# Carbonic Anhydrase and a Small Helical Binder: Reading the Interface Residue by Residue

The target is a carbonic anhydrase from the Patescibacteria group.

Target sequence: MSHHCRALVLHCIDFRLGKSIKNFLQEQELLGDADLVSLAGAAKNFVDPLAEPLVMRQIEISKKLHGIREVYLINHTDCGAYGGRDKFASTTAEHNVLAGDLRTAAEMITAKFSDLSVKCWIAHIEGGGHVRYEQVSE

Starting binder: YNYTYEEVEELIDEYYEIAQEIMEDDFEFGEQLGSLTLLFAVAYEDGASEEELQEFIDEINSMIEYYEN

Structure prediction before any mutation:
Amino acid sequence: MSHHCRALVLHCIDFRLGKSIKNFLQEQELLGDADLVSLAGAAKNFVDPLAEPLVMRQIEISKKLHGIREVYLINHTDCGAYGGRDKFASTTAEHNVLAGDLRTAAEMITAKFSDLSVKCWIAHIEGGGHVRYEQVSE
Amino acid sequence: YNYTYEEVEELIDEYYEIAQEIMEDDFEFGEQLGSLTLLFAVAYEDGASEEELQEFIDEINSMIEYYEN
């Protein structure tokens, strides 16, 4: 395989992420150097036993074929797969659920692929087309 | 459908190269093509049927044709 990239980036299909994903990749120096995966609910797919095998397999194949060393997991606020913002009692409650799934997914990935570094992020949908990216500590 | 393992790997590489070129012009379209190519790679590695693999190839080629026209 002649194609190589540093990372796999998983984010949600939500159209409001739009060009902010491209800008995020540019800021991380990943533009043109990442396998991009767009799945509804992003990291939530790791805690769903029906979805987990496929999302994990995509990481495995990206690693096998392209030699990735890093995985970026990006959840976003007001995510339809989490039931939307109004399902949560507060923005803190929403943040805890989003970050919790990110951390669980990161642990599952590193348990299976100890040579991968996992970086967890939350994209905050703030209105007016603005998206703010927050790194979540492991 | 009549591809060897090496021919499918070359096809996957070609699709990724095309997707990366498209991302320079239309990021979201190129991203969608790259995502579909990864799913095609997974399907092949997991022993998907010739019919299923041809469906991936047809869809990817259709996206490329749409972009070019």

Every structure and every outcome below is computed, not measured, so experiments could tell a different story.

## Helix 1 beside H3 and H66

The first mutation is Y16F, in the binder's helix 1. For Y16F and binding to the target, the predicted direction is upward. Y16 packs against target H3 and H66, while F16 keeps only H66. The likely reason is that a purely nonpolar ring suits this spot better than one carrying a hydroxyl, even at the cost of the H3 contact. F16 joins the running best.

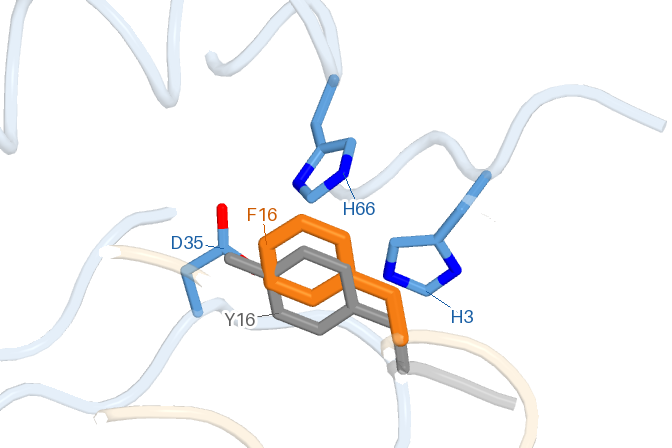
Close-up of Y16F, with the old side chain gray, the new one orange and target residues H3, D35 and H66 blue. These views use one predicted model apiece and draw its polar contacts as dashes; only those that persist from model to model count as bonds in the text.

## The pocket around F27

Next comes F27L, in helix 2. The F27L variant probably binds far less strongly, according to the model. F27 sits among target I21, K22, L25, L31 and L36, a largely hydrophobic pocket. With L27 the model no longer places the binder with confidence, so there are no new contacts to read. Leucine is hydrophobic too, which suggests that the pocket needs the aromatic ring and not just any greasy side chain. F27 stays.

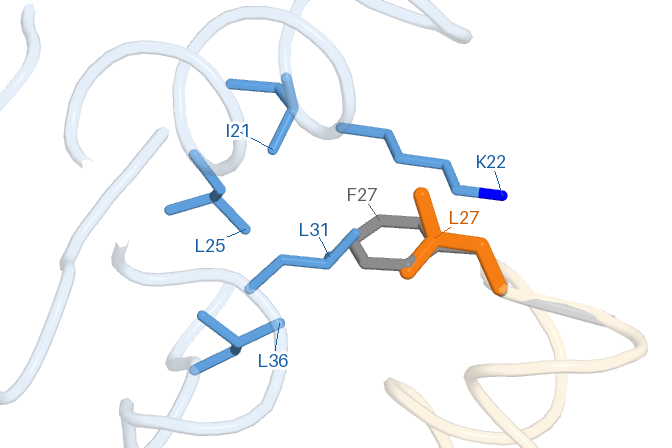
Close-up of F27L, laid onto the earlier design's pose, with target residues I21, K22, L25, L31 and L36.

The same position then takes asparagine. Flagging F27N — predicted to be far looser than the running best. Again the modelled pose is lost. Asparagine is smaller and polar, a poor match for a pocket lined by I21, L25, L31 and L36, and that mismatch probably accounts for the drop. The mutation is dropped.

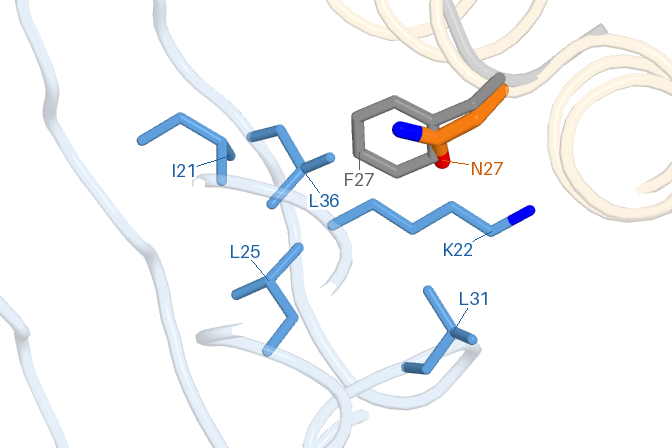
Close-up of F27N, laid onto the earlier design's pose, with target residues I21, K22, L25, L31 and L36.

## Helix 1 near M1 and L36

E17D shortens an acidic side chain in helix 1 by one carbon. For E17D and binding to the target, the predicted direction is again upward. The contacts hardly explain it: E17 only grazes target M1 and H3, and D17 only grazes M1. The charge is unchanged, so the shorter length may matter, but the reason remains open. D17 is carried forward.

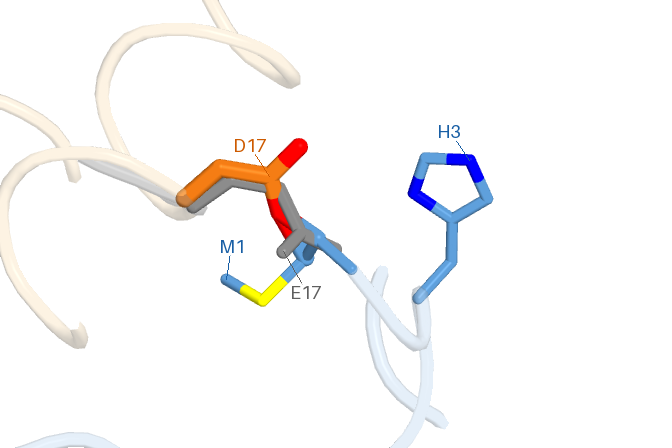
Close-up of E17D, with target residues M1 and H3.

M23Q, also in helix 1, replaces a hydrophobic side chain with a polar one. The M23Q variant probably binds about as strongly as the running best, by the model's estimate. M23 packs on target L36, whereas Q23 makes only light contact with G32 and L36. Meanwhile D17 gains an H-bond to target H3, which may offset the lost packing. With no predicted gain, M23 remains for now.

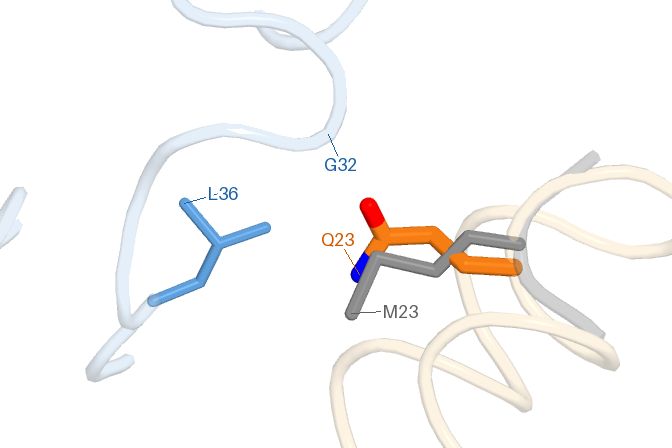
Close-up of M23Q, with target residues G32 and L36.

## Helices 1 and 2 together

One variant combines D13E in helix 1 with V42Y and E45S in helix 2. Flagging D13E, V42Y and E45S — together, probably far looser than the running best, as modelled. Beforehand, D13 has no steady target contact, V42 packs on target R57, Q58 and I61, and E45 packs on I61 and K64 while forming a salt bridge with K64. Afterward there is no reliable pose. Serine carries no charge and cannot keep that salt bridge, a plausible part of the loss, but the three mutations cannot be separated. None is kept.

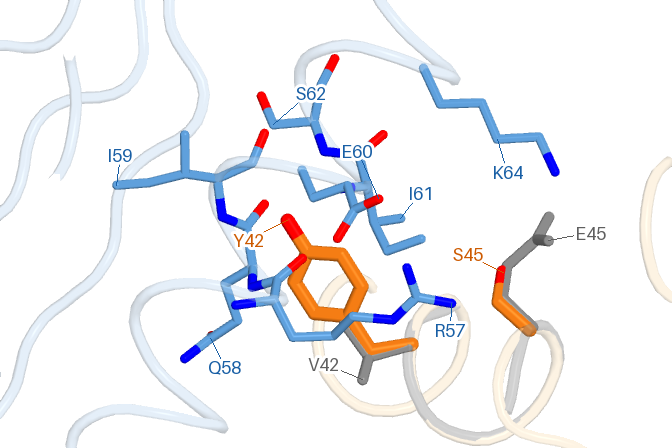
Close-up of V42Y and E45S, laid onto the earlier design's pose, with target residues R57, Q58, I59, E60, I61, S62 and K64.

Another variant joins D17E in helix 1 to E31I and L38F in helix 2. For this trio and binding to the target, the predicted direction is sharply downward. In the running best, D17 grazes M1, E31 packs on target L36 and H-bonds to H11, and L38 packs on Q58. The new interface cannot be placed confidently. Isoleucine's side chain cannot form the H-bond to H11, which may contribute, though the blame cannot be divided. All three mutations are discarded.

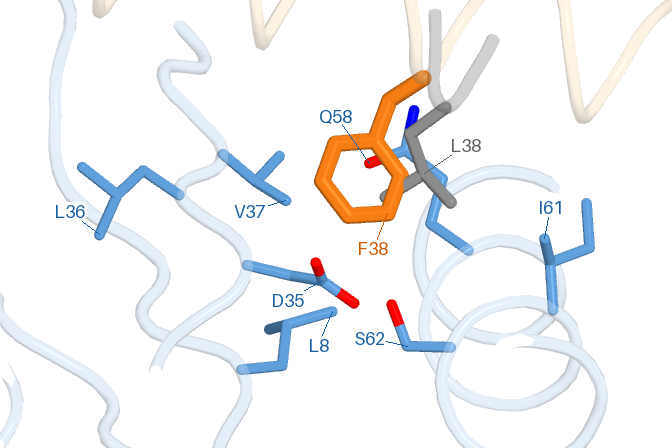
Close-up of L38F, with target residues L8, D35, L36, V37, Q58, I61 and S62.

## Helix 1 at positions 20 and 23

Here Q20Y and M23Q in helix 1 come with Q32K in helix 2. The Q20Y, M23Q, Q32K variant probably binds more strongly, the model predicts. Q20 packs only on target G32. Y20 packs on H3, G32 and A34, and H-bonds to the backbone of A34 and D35 and to the D35 side chain. Q23 again touches G32 and L36 only lightly, K32 has no steady contact, and L38 picks up packing on target S62.

Tyrosine's mix of aromatic surface and hydroxyl is the most visible candidate for the gain, since M23Q alone is roughly neutral, but the combination does not prove it. All three mutations enter the running best.

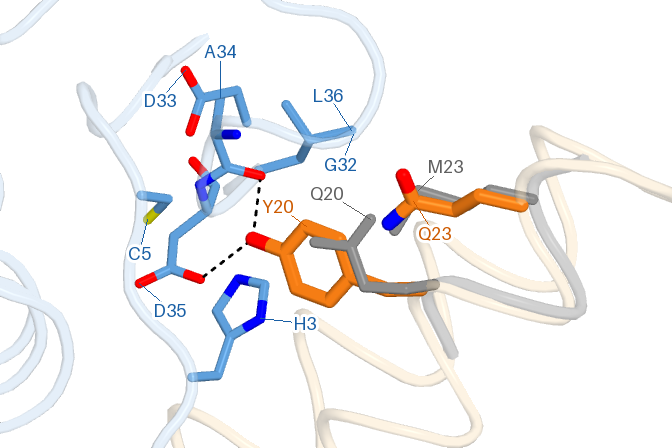
Close-up of Q20Y and M23Q, with target residues H3, C5, G32, D33, A34, D35 and L36.

## Helix 2 along L36 and Q58

S35L sits in helix 2. Flagging S35L — predicted to be far looser than the running best. The S35 side chain H-bonds to the backbone of target L36. Leucine is bulkier and cannot make that bond, and the pose falls apart in the model; either property could be responsible. S35 stays.

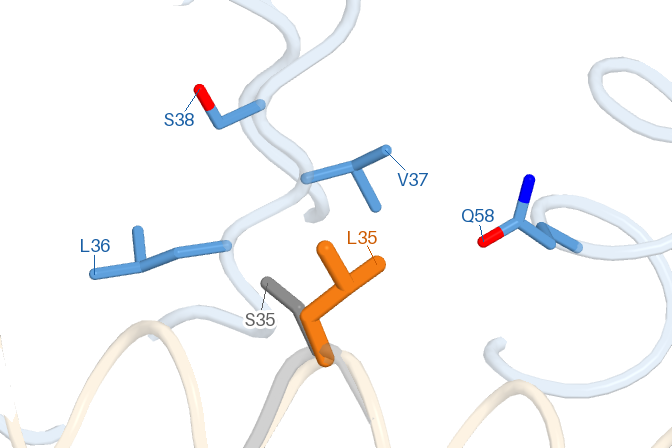
Close-up of S35L, laid onto the earlier design's pose, with target residues L36, V37, S38 and Q58.

The next variant carries F16Y in helix 1, L38F in helix 2 and S62A in the binder's helix 3. For these three and binding to the target, the predicted direction is steeply downward. Y16 regains H3 beside H66. F38 gives up target I61, keeps Q58 and S62, and adds D35 and V37. The binder's own S62 has no steady target contact before or after.

D13 also gains packing on target S2 and an H-bond to the H3 backbone. Elsewhere, L39 loses L54 and Q58, and V42 loses R57. The larger ring at position 38 may disturb these neighbors, but no single mutation can be blamed. The running best is unchanged.

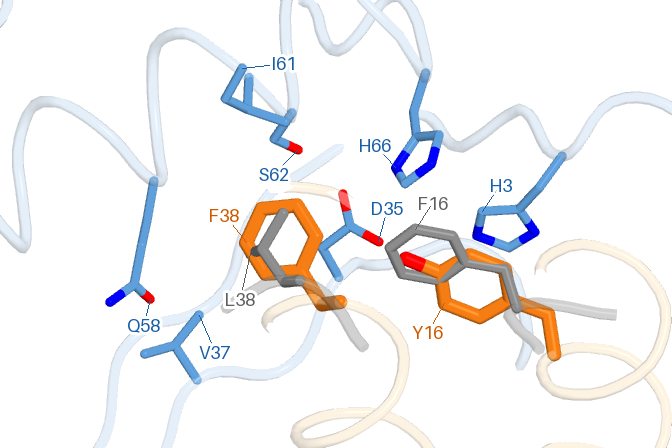
Close-up of L38F and F16Y, with target residues H3, D35, V37, Q58, I61, S62 and H66.

## Position 20 and the hydrophobic side of helix 2

Y20L tests helix 1 by itself. The Y20L variant probably binds less strongly, a plain predicted loss and not a collapse. Y20's packing on H3 and A34 disappears, as do its H-bonds at A34 and D35, leaving L20 against G32 alone. Leucine has no polar group to replace the hydroxyl, which fits the decline. Y20 remains.

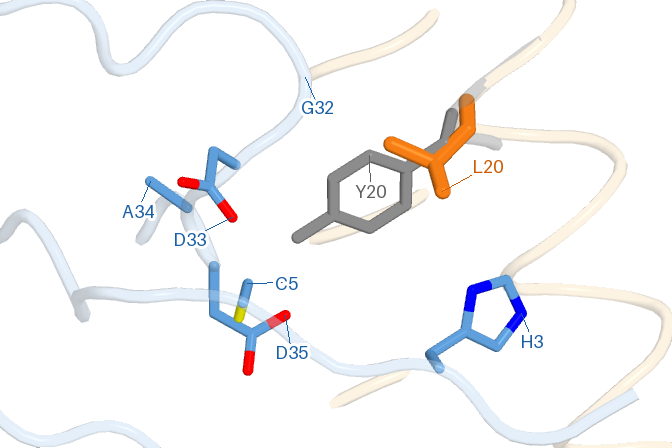
Close-up of Y20L, with target residues H3, C5, G32, D33, A34 and D35.

F27N returns, now in the updated background. Flagging F27N — once more predicted to be far looser than the running best. The pose is lost as before, so the improved helix 1 does not rescue a small polar side chain in the pocket of I21, K22, L25, L31 and L36. F27 stays.

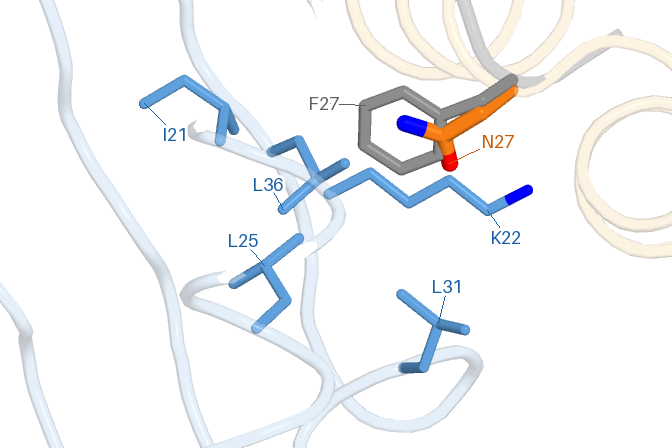
Close-up of F27N, laid onto the earlier design's pose, with target residues I21, K22, L25, L31 and L36.

L39Y lies further along helix 2. For L39Y and binding to the target, the predicted direction is strongly downward. L39 packs on target L54 and Q58; with Y39 the model finds no dependable arrangement. Tyrosine is larger and more polar, so it may simply not fit where leucine does. L39 is retained.

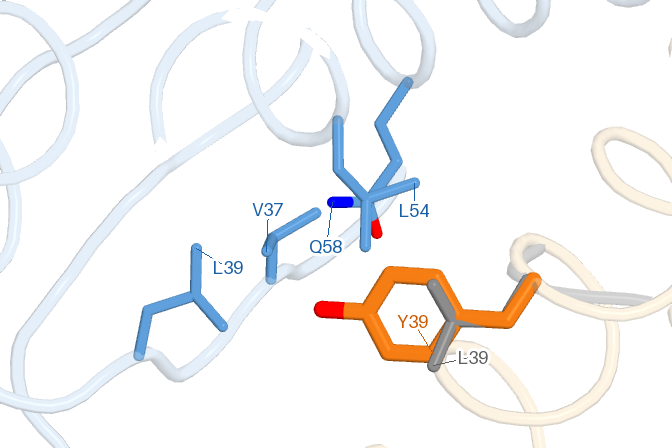
Close-up of L39Y, laid onto the earlier design's pose, with target residues V37, L39, L54 and Q58.

## Positions 16, 20 and 35

F16D puts an acid into helix 1. The F16D variant probably binds far less strongly, as computed. F16 packs on H66; D16 packs on H3 and H-bonds to H66. Y20, however, loses its H-bonds to both the backbone and the side chain of D35. The new polar contact apparently does not repay the lost aromatic ring and the weakened Y20 network. F16 stays.

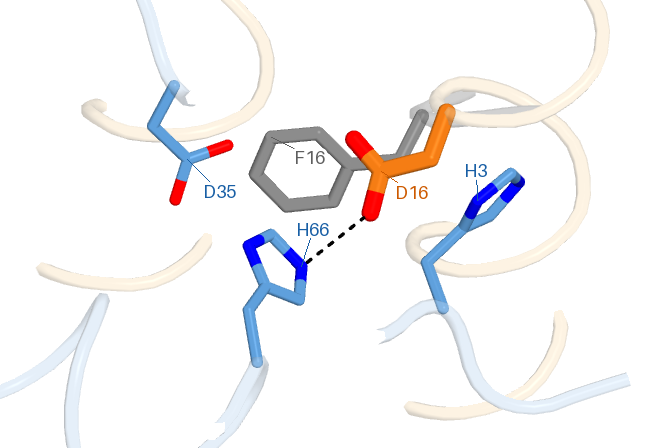
Close-up of F16D, with target residues H3, D35 and H66.

F16Y restores the original residue, this time alone. Flagging F16Y — predicted to be far looser than the running best. Y16 packs on both H3 and H66, yet Y20 loses its H-bond to the D35 backbone. As with the earlier Y16F, extra H3 contact does not bring a better prediction, perhaps because the added hydroxyl is poorly accommodated. The mutation is rejected.

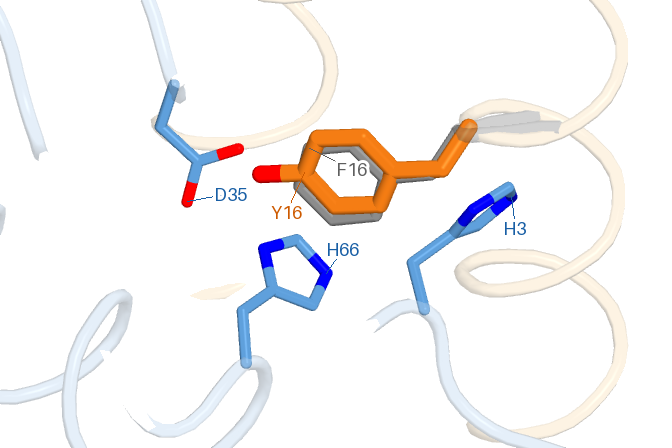
Close-up of F16Y, with target residues H3, D35 and H66.

Y20H keeps an aromatic ring but changes its size and polar groups. For Y20H and binding to the target, the predicted direction is downward, again by a plain margin. H20 packs only on H3, losing G32, A34 and every H-bond Y20 makes. Histidine's smaller ring probably cannot cover the same ground. Y20 is kept.

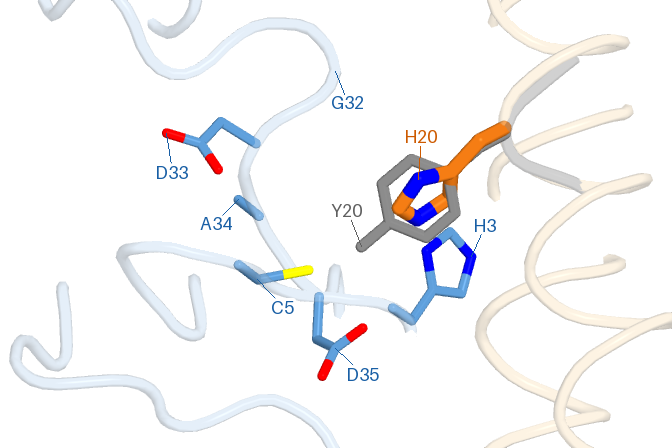
Close-up of Y20H, with target residues H3, C5, G32, D33, A34 and D35.

S35A removes little more than a hydroxyl from helix 2. The S35A variant probably binds far less strongly, in the model's view. The H-bond to the L36 backbone goes, and A35 merely brushes L36. Y20 also loses its packing on G32 and its H-bond to the D35 backbone. Because alanine is small, bulk cannot be the problem here; the missing hydroxyl is the likelier cause. S35 stays.

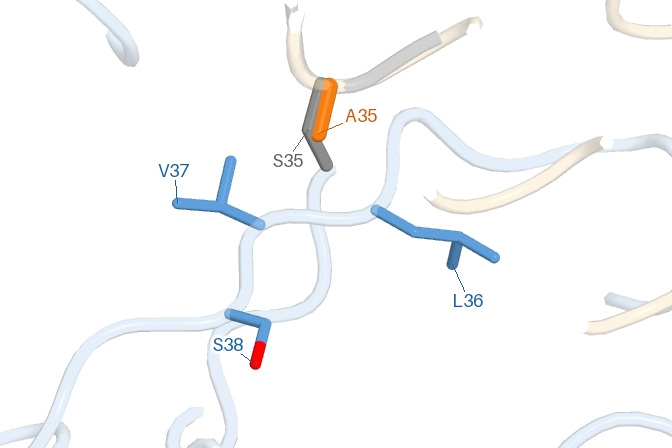
Close-up of S35A, with target residues L36, V37 and S38.

## Helix 2 near R57

D46W exchanges an acid for a large aromatic residue. Flagging D46W — predicted to be far looser than the running best. D46 forms a salt bridge with target R57. W46 packs on P53, L54 and R57 instead, while L38 loses S62 and E45 loses its packing on K64. More surface contact seemingly does not make up for the lost charge pairing. D46 stays.

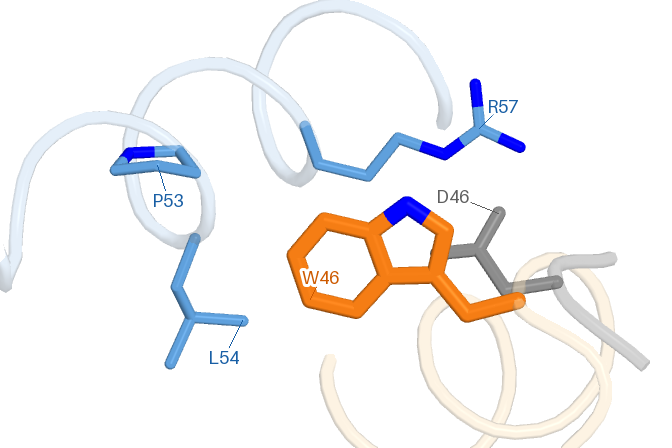
Close-up of D46W, with target residues P53, L54 and R57.

## The resulting design

The overall best is the running best with F16, D17, Y20, Q23 and K32, predicted to bind far better than the starting binder.

Final binder: YNYTYEEVEELIDEYFDIAYEIQEDDFEFGEKLGSLTLLFAVAYEDGASEEELQEFIDEINSMIEYYEN

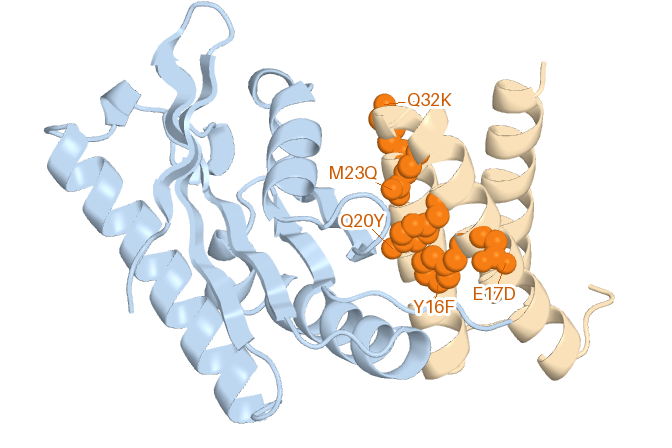
The whole final complex, with the target pale blue, the binder pale orange and the side chains that differ from the start shown as orange spheres.

## What this target wants from a binder

The predictions favor a phenylalanine at position 27, filling the pocket formed by I21, K22, L25, L31 and L36; neither leucine nor asparagine substitutes for it. Beside H66, position 16 favors a plain phenyl ring over tyrosine or aspartate. Position 20 favors tyrosine, which combines packing with H-bonds around A34 and D35; leucine and histidine each keep only part of that packing and none of the H-bonds.

On helix 2, position 35 calls for a small side chain with a hydroxyl to reach the L36 backbone, since both leucine and alanine fare badly. Position 39 favors leucine over tyrosine against L54 and Q58, and position 46 favors an acid facing R57 over tryptophan.

Other lessons are less certain. E31, L38, V42 and E45 make sensible contacts, but they change only in combinations, so keeping them is prudent, not proven. Position 17 favors aspartate over glutamate for reasons the contacts leave unclear, position 23 tolerates glutamine, and the effect of K32 is never isolated. Above all, the predictions advise against polar groups in the F27 pocket, and against trading a well-placed H-bond or salt bridge for extra bulk.